The target was an MmcQ-like protein from Bacteroidota. Its binding site lay across neighboring helices and the C-terminal tail, where a hydrophobic patch was bordered by acidic side chains.

Target sequence: MIGTDTFRQFTLSLPHVTEEPHFDKTSFRIGGKIFATMVAEHHRATVKLSPTDQCLFCLADANMVYPVPNKWGKLGWTHLNLQTVLPEMCTEILKVAYCEVAPKKYAALITFDE

The starting design was a three-helix minibinder of 80 residues: DDERPEEIIRRLARYAKIVRIIIRAGPSKGAREELFRTAIAILVTLRYYLSNVKNPELRRRLRRLYRRVLRIIRALRRLR

Here is the predicted structure of the unmutated complex.
Amino acid sequence: MIGTDTFRQFTLSLPHVTEEPHFDKTSFRIGGKIFATMVAEHHRATVKLSPTDQCLFCLADANMVYPVPNKWGKLGWTHLNLQTVLPEMCTEILKVAYCEVAPKKYAALITFDE
Amino acid sequence: DDERPEEIIRRLARYAKIVRIIIRAGPSKGAREELFRTAIAILVTLRYYLSNVKNPELRRRLRRLYRRVLRIIRALRRLR
Repeated sequence: MIGTDTFRQFTLSLPHVTEEPHFDKTSFRIGGKIFATMVAEHHRATVKLSPTDQCLFCLADANMVYPVPNKWGKLGWTHLNLQTVLPEMCTEILKVAYCEVAPKKYAALITFDE
Repeated sequence: DDERPEEIIRRLARYAKIVRIIIRAGPSKGAREELFRTAIAILVTLRYYLSNVKNPELRRRLRRLYRRVLRIIRALRRLR
């Protein structure tokens, strides 16, 4: 479980991220492009992954991480259940989504070292 | 492919970390088999780059990642 305020704070801690309203949700952007959105009332986030990365993360647990159930899901858009997702999984998937969308110079700032 | 070694190391480190985190989520038996295949593919790729990369700093990063992936593979074997 990760709180919606904690999710927001971590997402904004990534380099050069901006937050903007997006219909009934909030969007998080890098270089003007959305890599994540959140509907706080539903404790749900949505992140942009490559189909390969989506497939890998979805091996965890379909109750934590699952594709959007339409054509956007086939393009890699993936729901996170903020009430069930492991906190470290959430932070790492946000970093992966950021790297998927960001210009290479910004993606290079993100590390996956242990 | 002509991907540069430092880009390869970053990509492999990303996948290795993702696999480790997914293991903690308690994946199904079928998912564990897919994770194992992924970890083995990462290890094979690392062996290739360790045999071909000469830059000492990149070699240190490759060795550290190789050890990390070995730990991941051992963890996956224990779950079988």

All structures and binding outcomes described here were computed, and none was measured.

In the starting model, binder helix 1 supplied most of the interface. Its I18, I21 and I22 covered a surface that included target L56, F57 and M89, while its R14, K17, R20 and R24 formed salt bridges with the acidic border. Binder helix 2 rested against target L59. Each mutant was made from and compared with the best design so far, called the reference, and its mutations were carried forward only if it became the new reference.

The first mutation, K17R, was predicted to be unfavorable for binding. The lysine had paired with target E92 and reached along the tail, touching F112 and E114 and hydrogen bonding to the D113 backbone. Arginine paired with target E88 and E92 but left the tail, and binder R20 lost its salt bridges to target E88 and E114. The longer side chain may have competed with its neighbor despite conserving the charge.

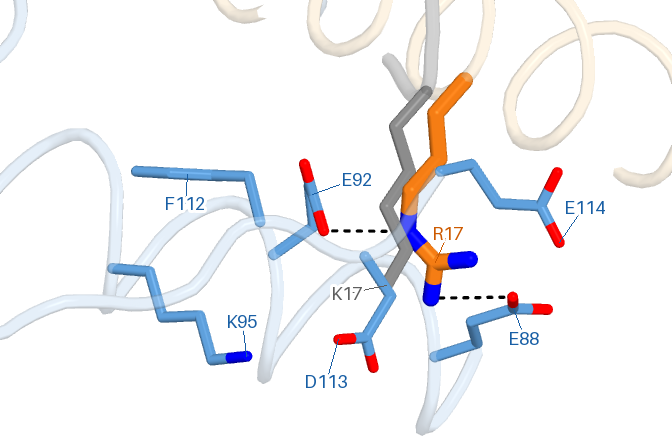
K17R near target E88, E92 and F112 to E114, with the old side chain in gray, the new one in orange and target residues in blue. Throughout, dashed lines are the polar contacts of just the one model drawn; the text counts only contacts that most of the models share.

After I18M and I21R together, predicted binding deteriorated sharply. Binder I18 had lain against target L56 and F57, and binder I21 against target E88, M89 and E92, but the mutant could not be placed reliably on the target. Burying a charge beside target M89 may have been costly, although the mutations were not separated.

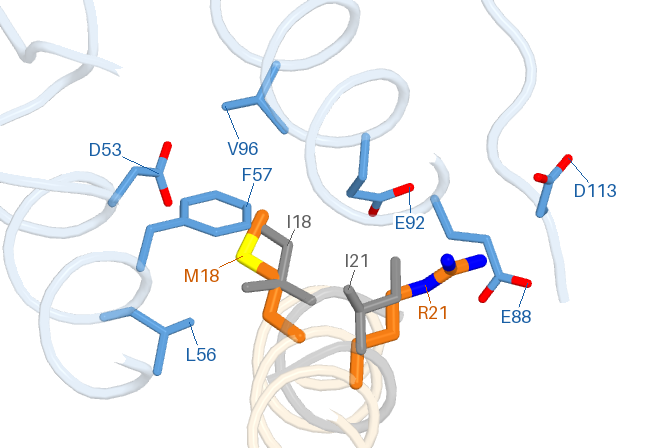
I18M and I21R, with target L56, F57, E88 and E92.

With I22P in place, the binder was expected to bind far worse. The isoleucine had contacted target L56, F57, L59 and A60, whereas the mutant gave no dependable model of the complex. Proline lacks the amide hydrogen needed for helical hydrogen bonding, so it probably distorted the main binding helix.

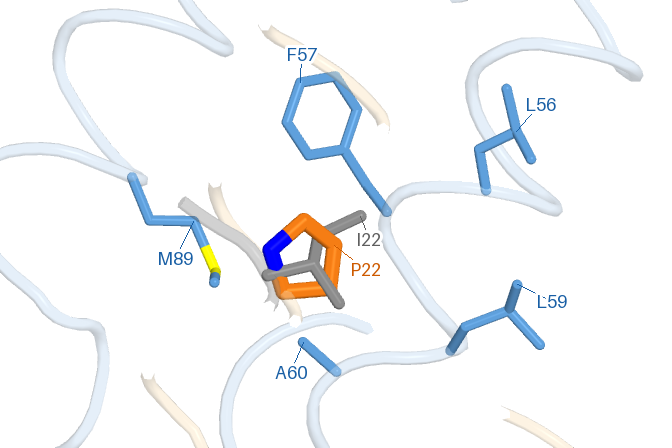
I22P, with target L56, F57, L59 and A60.

At the same position, I22T was computed to be favorable. Threonine kept the contacts with target L59 and A60 and gave up L56 and F57. Elsewhere, binder Y15, I18 and T38 gained contacts with target T52, D53 and L56, respectively, while binder K17 let go of target F112 and D113. A smaller side chain that retained normal backbone hydrogen bonding may have let the helices settle more closely on the site. This mutant became the reference.

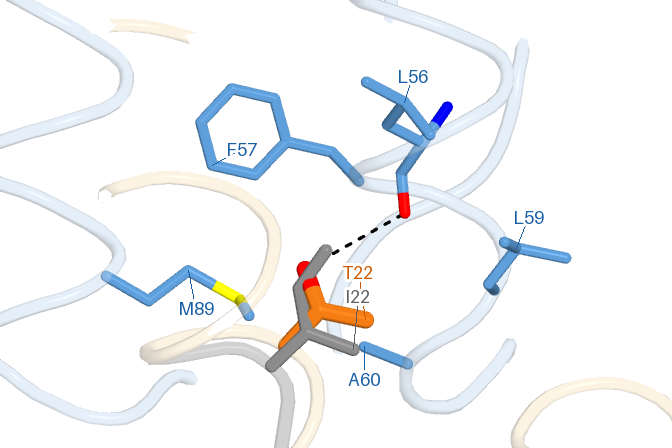
I22T, with target L56, F57, L59 and A60.

Modelled binding fell steeply after A31W. Both alanine and tryptophan touched target L59 from helix 2, but binder Y15 and A25 lost their contacts with target T52 and A60, and binder K17 exchanged its salt bridge to target E92 for contact with F112. The indole found no new partner, and its bulk probably shifted the binder.

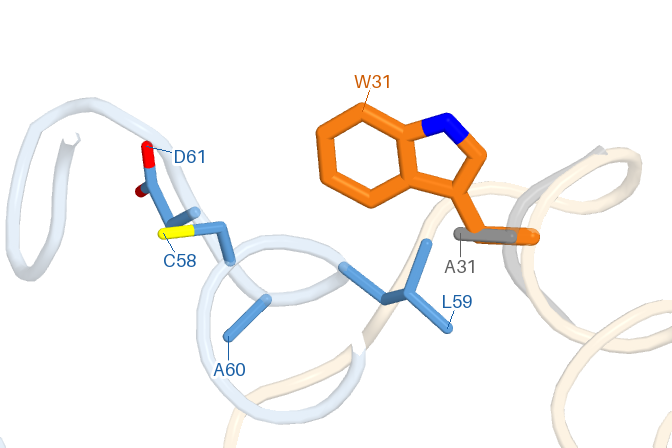
A31W beside target C58, L59, A60 and D61.

Carrying I21N, the binder was predicted to bind much less well. Isoleucine had fitted against target E88, M89 and E92, and with asparagine no convincing bound arrangement emerged. A polar amide was presumably a poor match for methionine and the aliphatic stems of the glutamates.

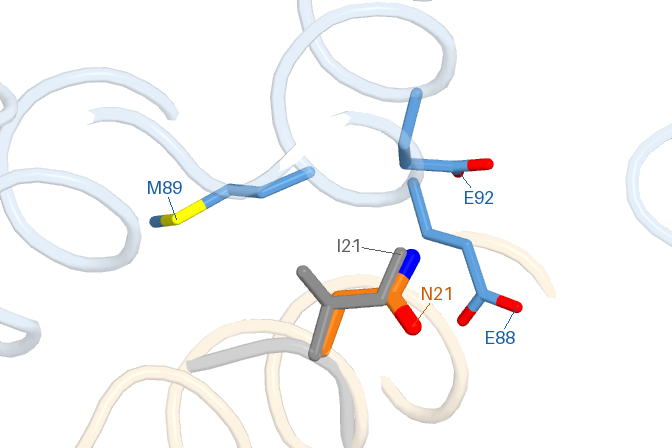
I21N, with target E88, M89 and E92.

The pair I18W and R68Y was predicted to be strongly unfavorable. Tryptophan kept target L56 and F57 and hydrogen bonded to the L56 backbone, but exchanged D53 and V96 for M89, E92 and I93. Binder Y15, T22 and T38 all lost contacts, suggesting that the ring propped the interface apart. On helix 3, tyrosine only grazed target E114, where arginine had hydrogen bonded to the F112 backbone. Either mutation could have been responsible.

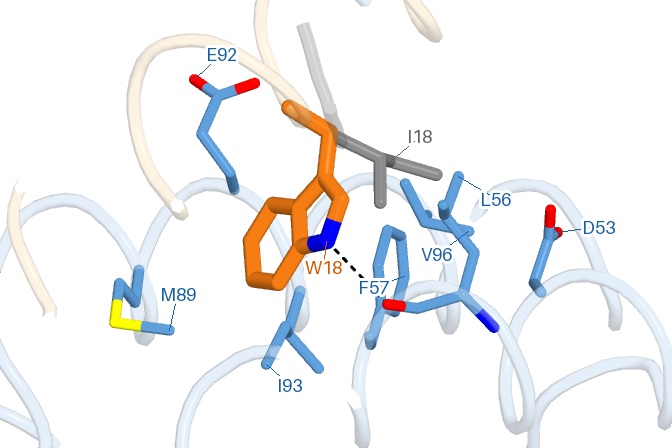
I18W among target L56, F57, M89, E92 and I93.

Computed binding deteriorated greatly after L35A with R68Y. Alanine scarcely reached target L59, against which leucine had packed, and tyrosine offered no lasting replacement for the hydrogen bond to target F112. Binder I18 also lost target V96. A new salt bridge between binder R64 and target D113 apparently did not compensate. Because R68Y was never made alone, its share remained unknown.

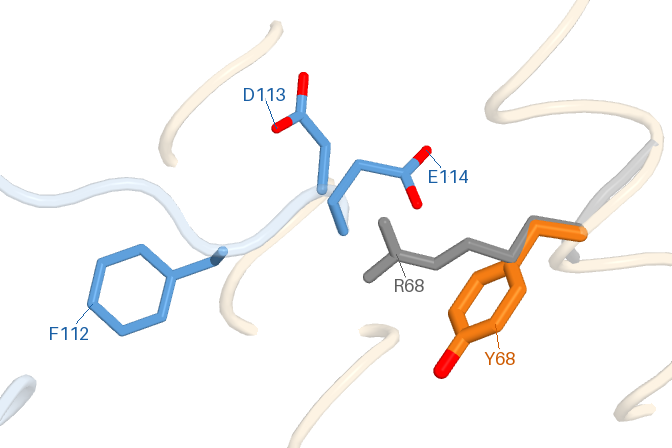
R68Y near target F112, D113 and E114.

With K17I and I18M, the binder was expected to bind the target far more weakly. Isoleucine at position 17 touched target E92, F112 and D113 but could not reproduce lysine's salt bridges to E92 and E114. Methionine kept target D53, L56 and F57 but missed V96. Binder V19 replaced T38 against target L56, and binder Y15 left target T52. Both the lost charge and the altered hydrophobic shape may have contributed.

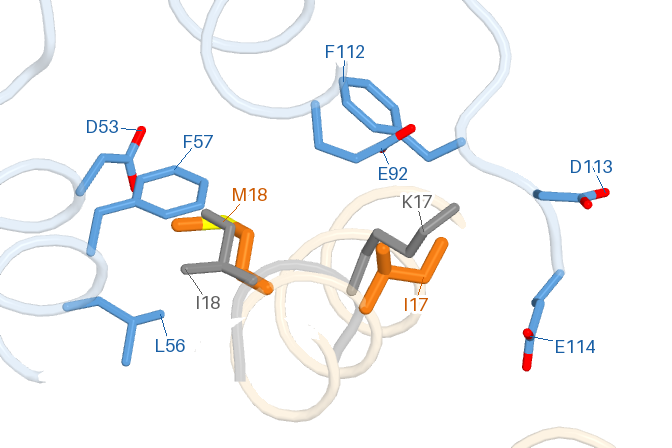
K17I and I18M, with target D53, L56, F57, E92 and F112 to E114.

The mutation R14G was modelled as highly unfavorable. Arginine had formed a salt bridge with target D53 while lying against V96 and F112. Glycine left only a marginal contact with target F112, and binder Y15 and I18 withdrew from target T52 and D53. The cost probably reflected the loss of both charge and packing, perhaps compounded by glycine's low helix propensity.

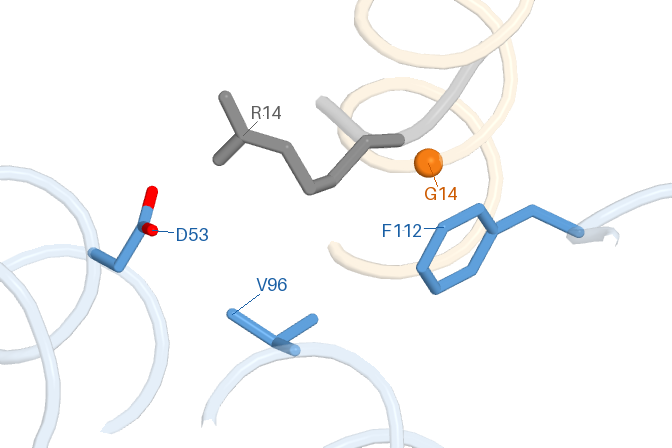
R14G, with target D53, V96 and F112.

Predicted binding dropped sharply after R14E with I18V. Glutamate replaced the salt bridge with a negative charge close to target D53 and E100, while valine retained target L56 and F57 but fell short of D53 and V96. Among other shifts, binder K17 and I21 lost target E92 and E88, respectively. Repulsion was a likely cause, though the shorter side chain at position 18 could also have mattered.

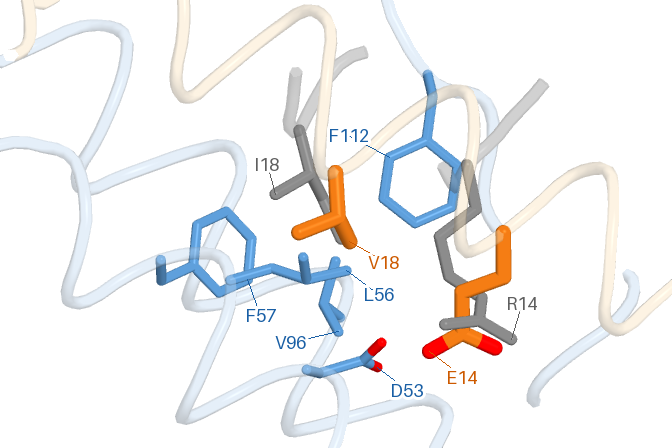
R14E and I18V, with target D53, L56, F57, V96 and F112.

With P27K in the loop after helix 1, the binder was predicted to bind worse. Proline had brushed target L59 and A60, and lysine brushed only A60. Binder A25 lost target A60, and binder K17 gave up its salt bridge to target E92, although binder K17 and R68 gained contacts with the tail. These mixed changes offered no clear explanation, but proline's rigidity may have helped to position the helices.

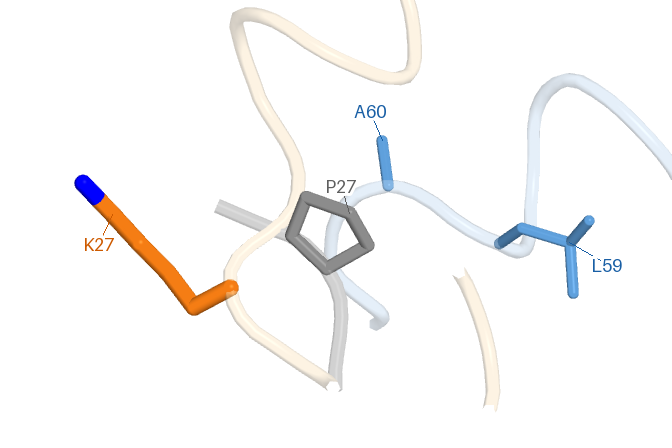
P27K beside target L59 and A60.

Together, R10H and I21V were predicted to be favorable. Binder R10 had no stable partner on the target, whereas histidine hydrogen bonded to the backbone of target I110 and lay against F112. Valine preserved the contacts with target E88, M89 and E92, remaining nonpolar where asparagine and arginine had not. Binder K17 lost its salt bridge to target E92 but regained F112 and the D113 backbone, and binder R71 paired with target E114. A fuller hold on the tail plausibly explained the gain, though neither mutation could be credited alone. Both joined I22T in the new reference.

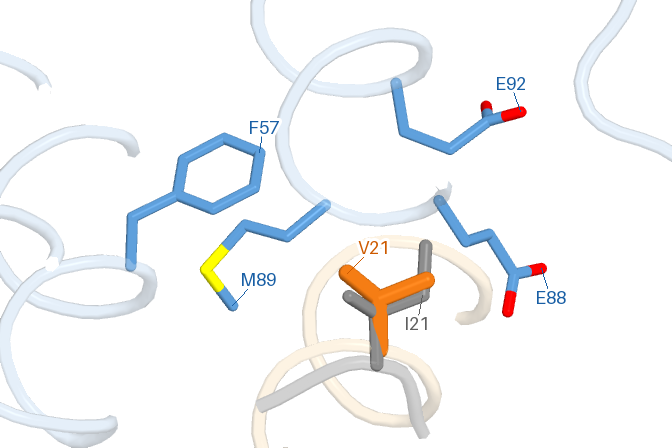
I21V, with target F57, E88, M89 and E92.

Modelled binding remained comparable after E34V and I40E. Valine touched target L59 as glutamate had, suggesting that this contact needed no charge, and binder position 40 had no persistent target contact in either form. Binder H10 gained a hydrogen bond to the backbone of target A107 without evident benefit, and the reference was retained.

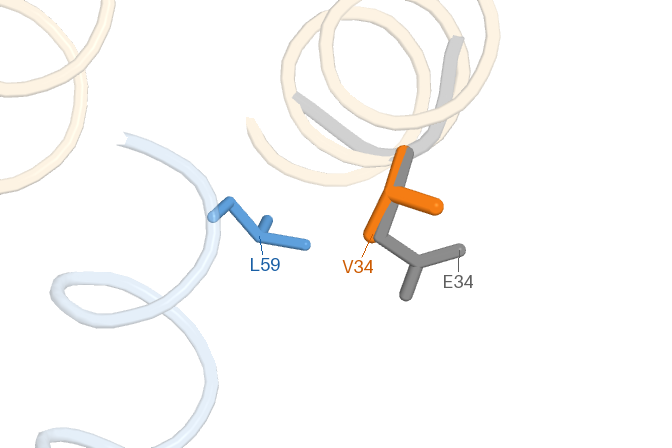
E34V beside target L59.

With T38V and R61Q, the binder was expected to bind about as well as the reference. Valine, similar in shape to threonine, met target L56 just as before, so the hydroxyl appeared dispensable. Neither arginine nor glutamine at binder position 61 steadily engaged the target. These mutations were not kept.

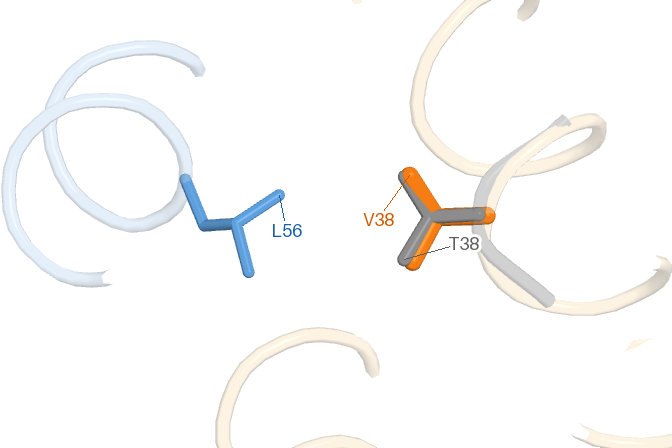
T38V beside target L56.

The combination of E7L and R14I was computed to be unfavorable. Leucine abolished the salt bridge to target K104. Isoleucine kept target V96 and F112 but could not pair with D53, a role that passed to binder R11. Binder H10 lost target F112 and binder R71 lost E114, although binder R68 gained a salt bridge to target D113. Hydrophobic packing seemed insufficient to replace the original charge pairs, but the cost could not be divided between the mutations.

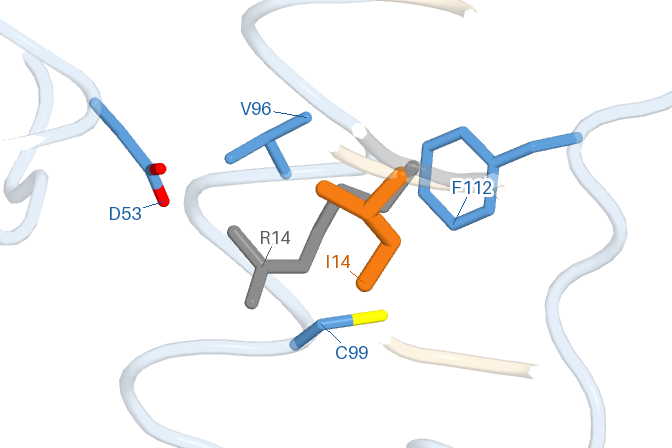
R14I, with target D53, V96, C99 and F112.

Predicted binding deteriorated after L35E and R71K. Glutamate still touched target L59 but brought a charge to that nonpolar surface, and lysine did not maintain arginine's salt bridge with target E114. Despite some new packing along helix 1, binder K17 and R68 lost their hydrogen bonds to the tail backbone. Either the poorer match to target L59 or the loosened tail could have accounted for the decline.

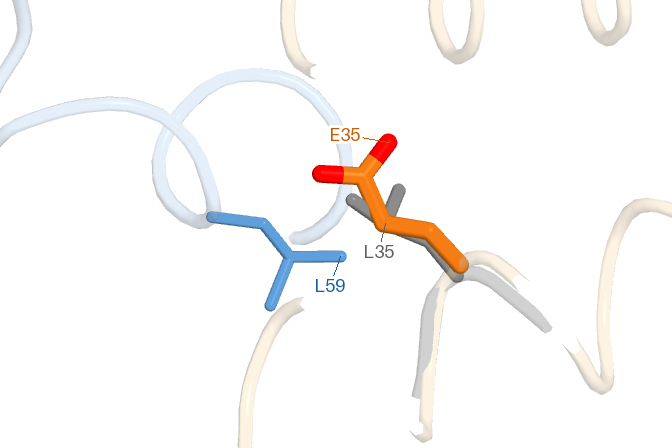
L35E beside target L59.

With Y15F in place, the binder was predicted to bind much the same. In the reference, tyrosine had only skimmed target T52, D53 and L56, and phenylalanine settled against T52. The hydroxyl apparently contributed little in this background, and the reference stood.

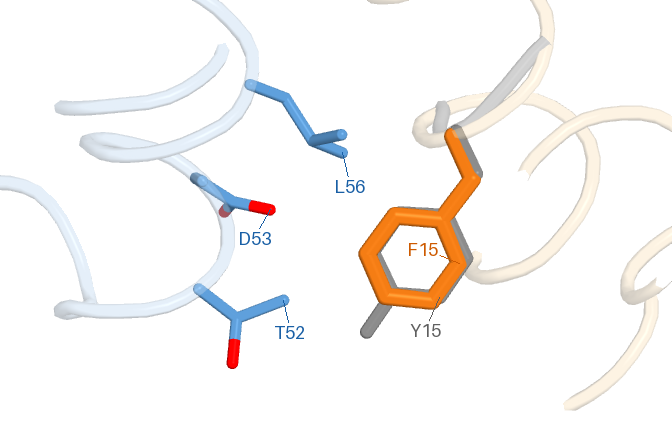
Y15F, with target T52, D53 and L56.

The best design overall carried R10H, I21V and I22T. Its interface was modelled with confidence, and it was predicted to bind far better than the starting design.

Final sequence: DDERPEEIIHRLARYAKIVRVTIRAGPSKGAREELFRTAIAILVTLRYYLSNVKNPELRRRLRRLYRRVLRIIRALRRLR

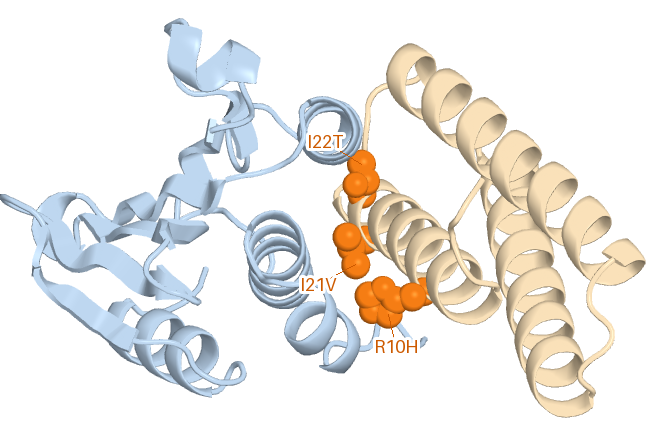
The final complex, with the target in pale blue, the binder in pale orange and the side chains changed by R10H, I21V and I22T as orange spheres.

For this target, the predictions favored a binding helix with a compact, mostly nonpolar center. That meant isoleucine at binder position 18 against target L56, F57 and V96, a branched aliphatic residue such as valine at 21 against target M89, and threonine rather than isoleucine at 22 beside target L59 and A60. On helix 2, the preferred designs kept a small residue at 31 and leucine at 35 against target L59, while binder positions 15, 34 and 38 tolerated nonpolar replacements of similar or smaller size.

Around that center, the predictions favored complementary charges and a hold on the target's tail. Binder R14 paired with target D53, binder K17 and R24 with target E88, and binder E7 with target K104, while binder H10, K17, R68 and R71 engaged the target from I110 to E114. Several of these preferences rested on paired mutations or on modelled contacts alone. The clearest changes to avoid were removing the side chain at binder position 14, substituting arginine at 17, placing a polar amide at 21, introducing proline at 22, replacing the loop proline at 27 with lysine, and adding a bulky ring at 31.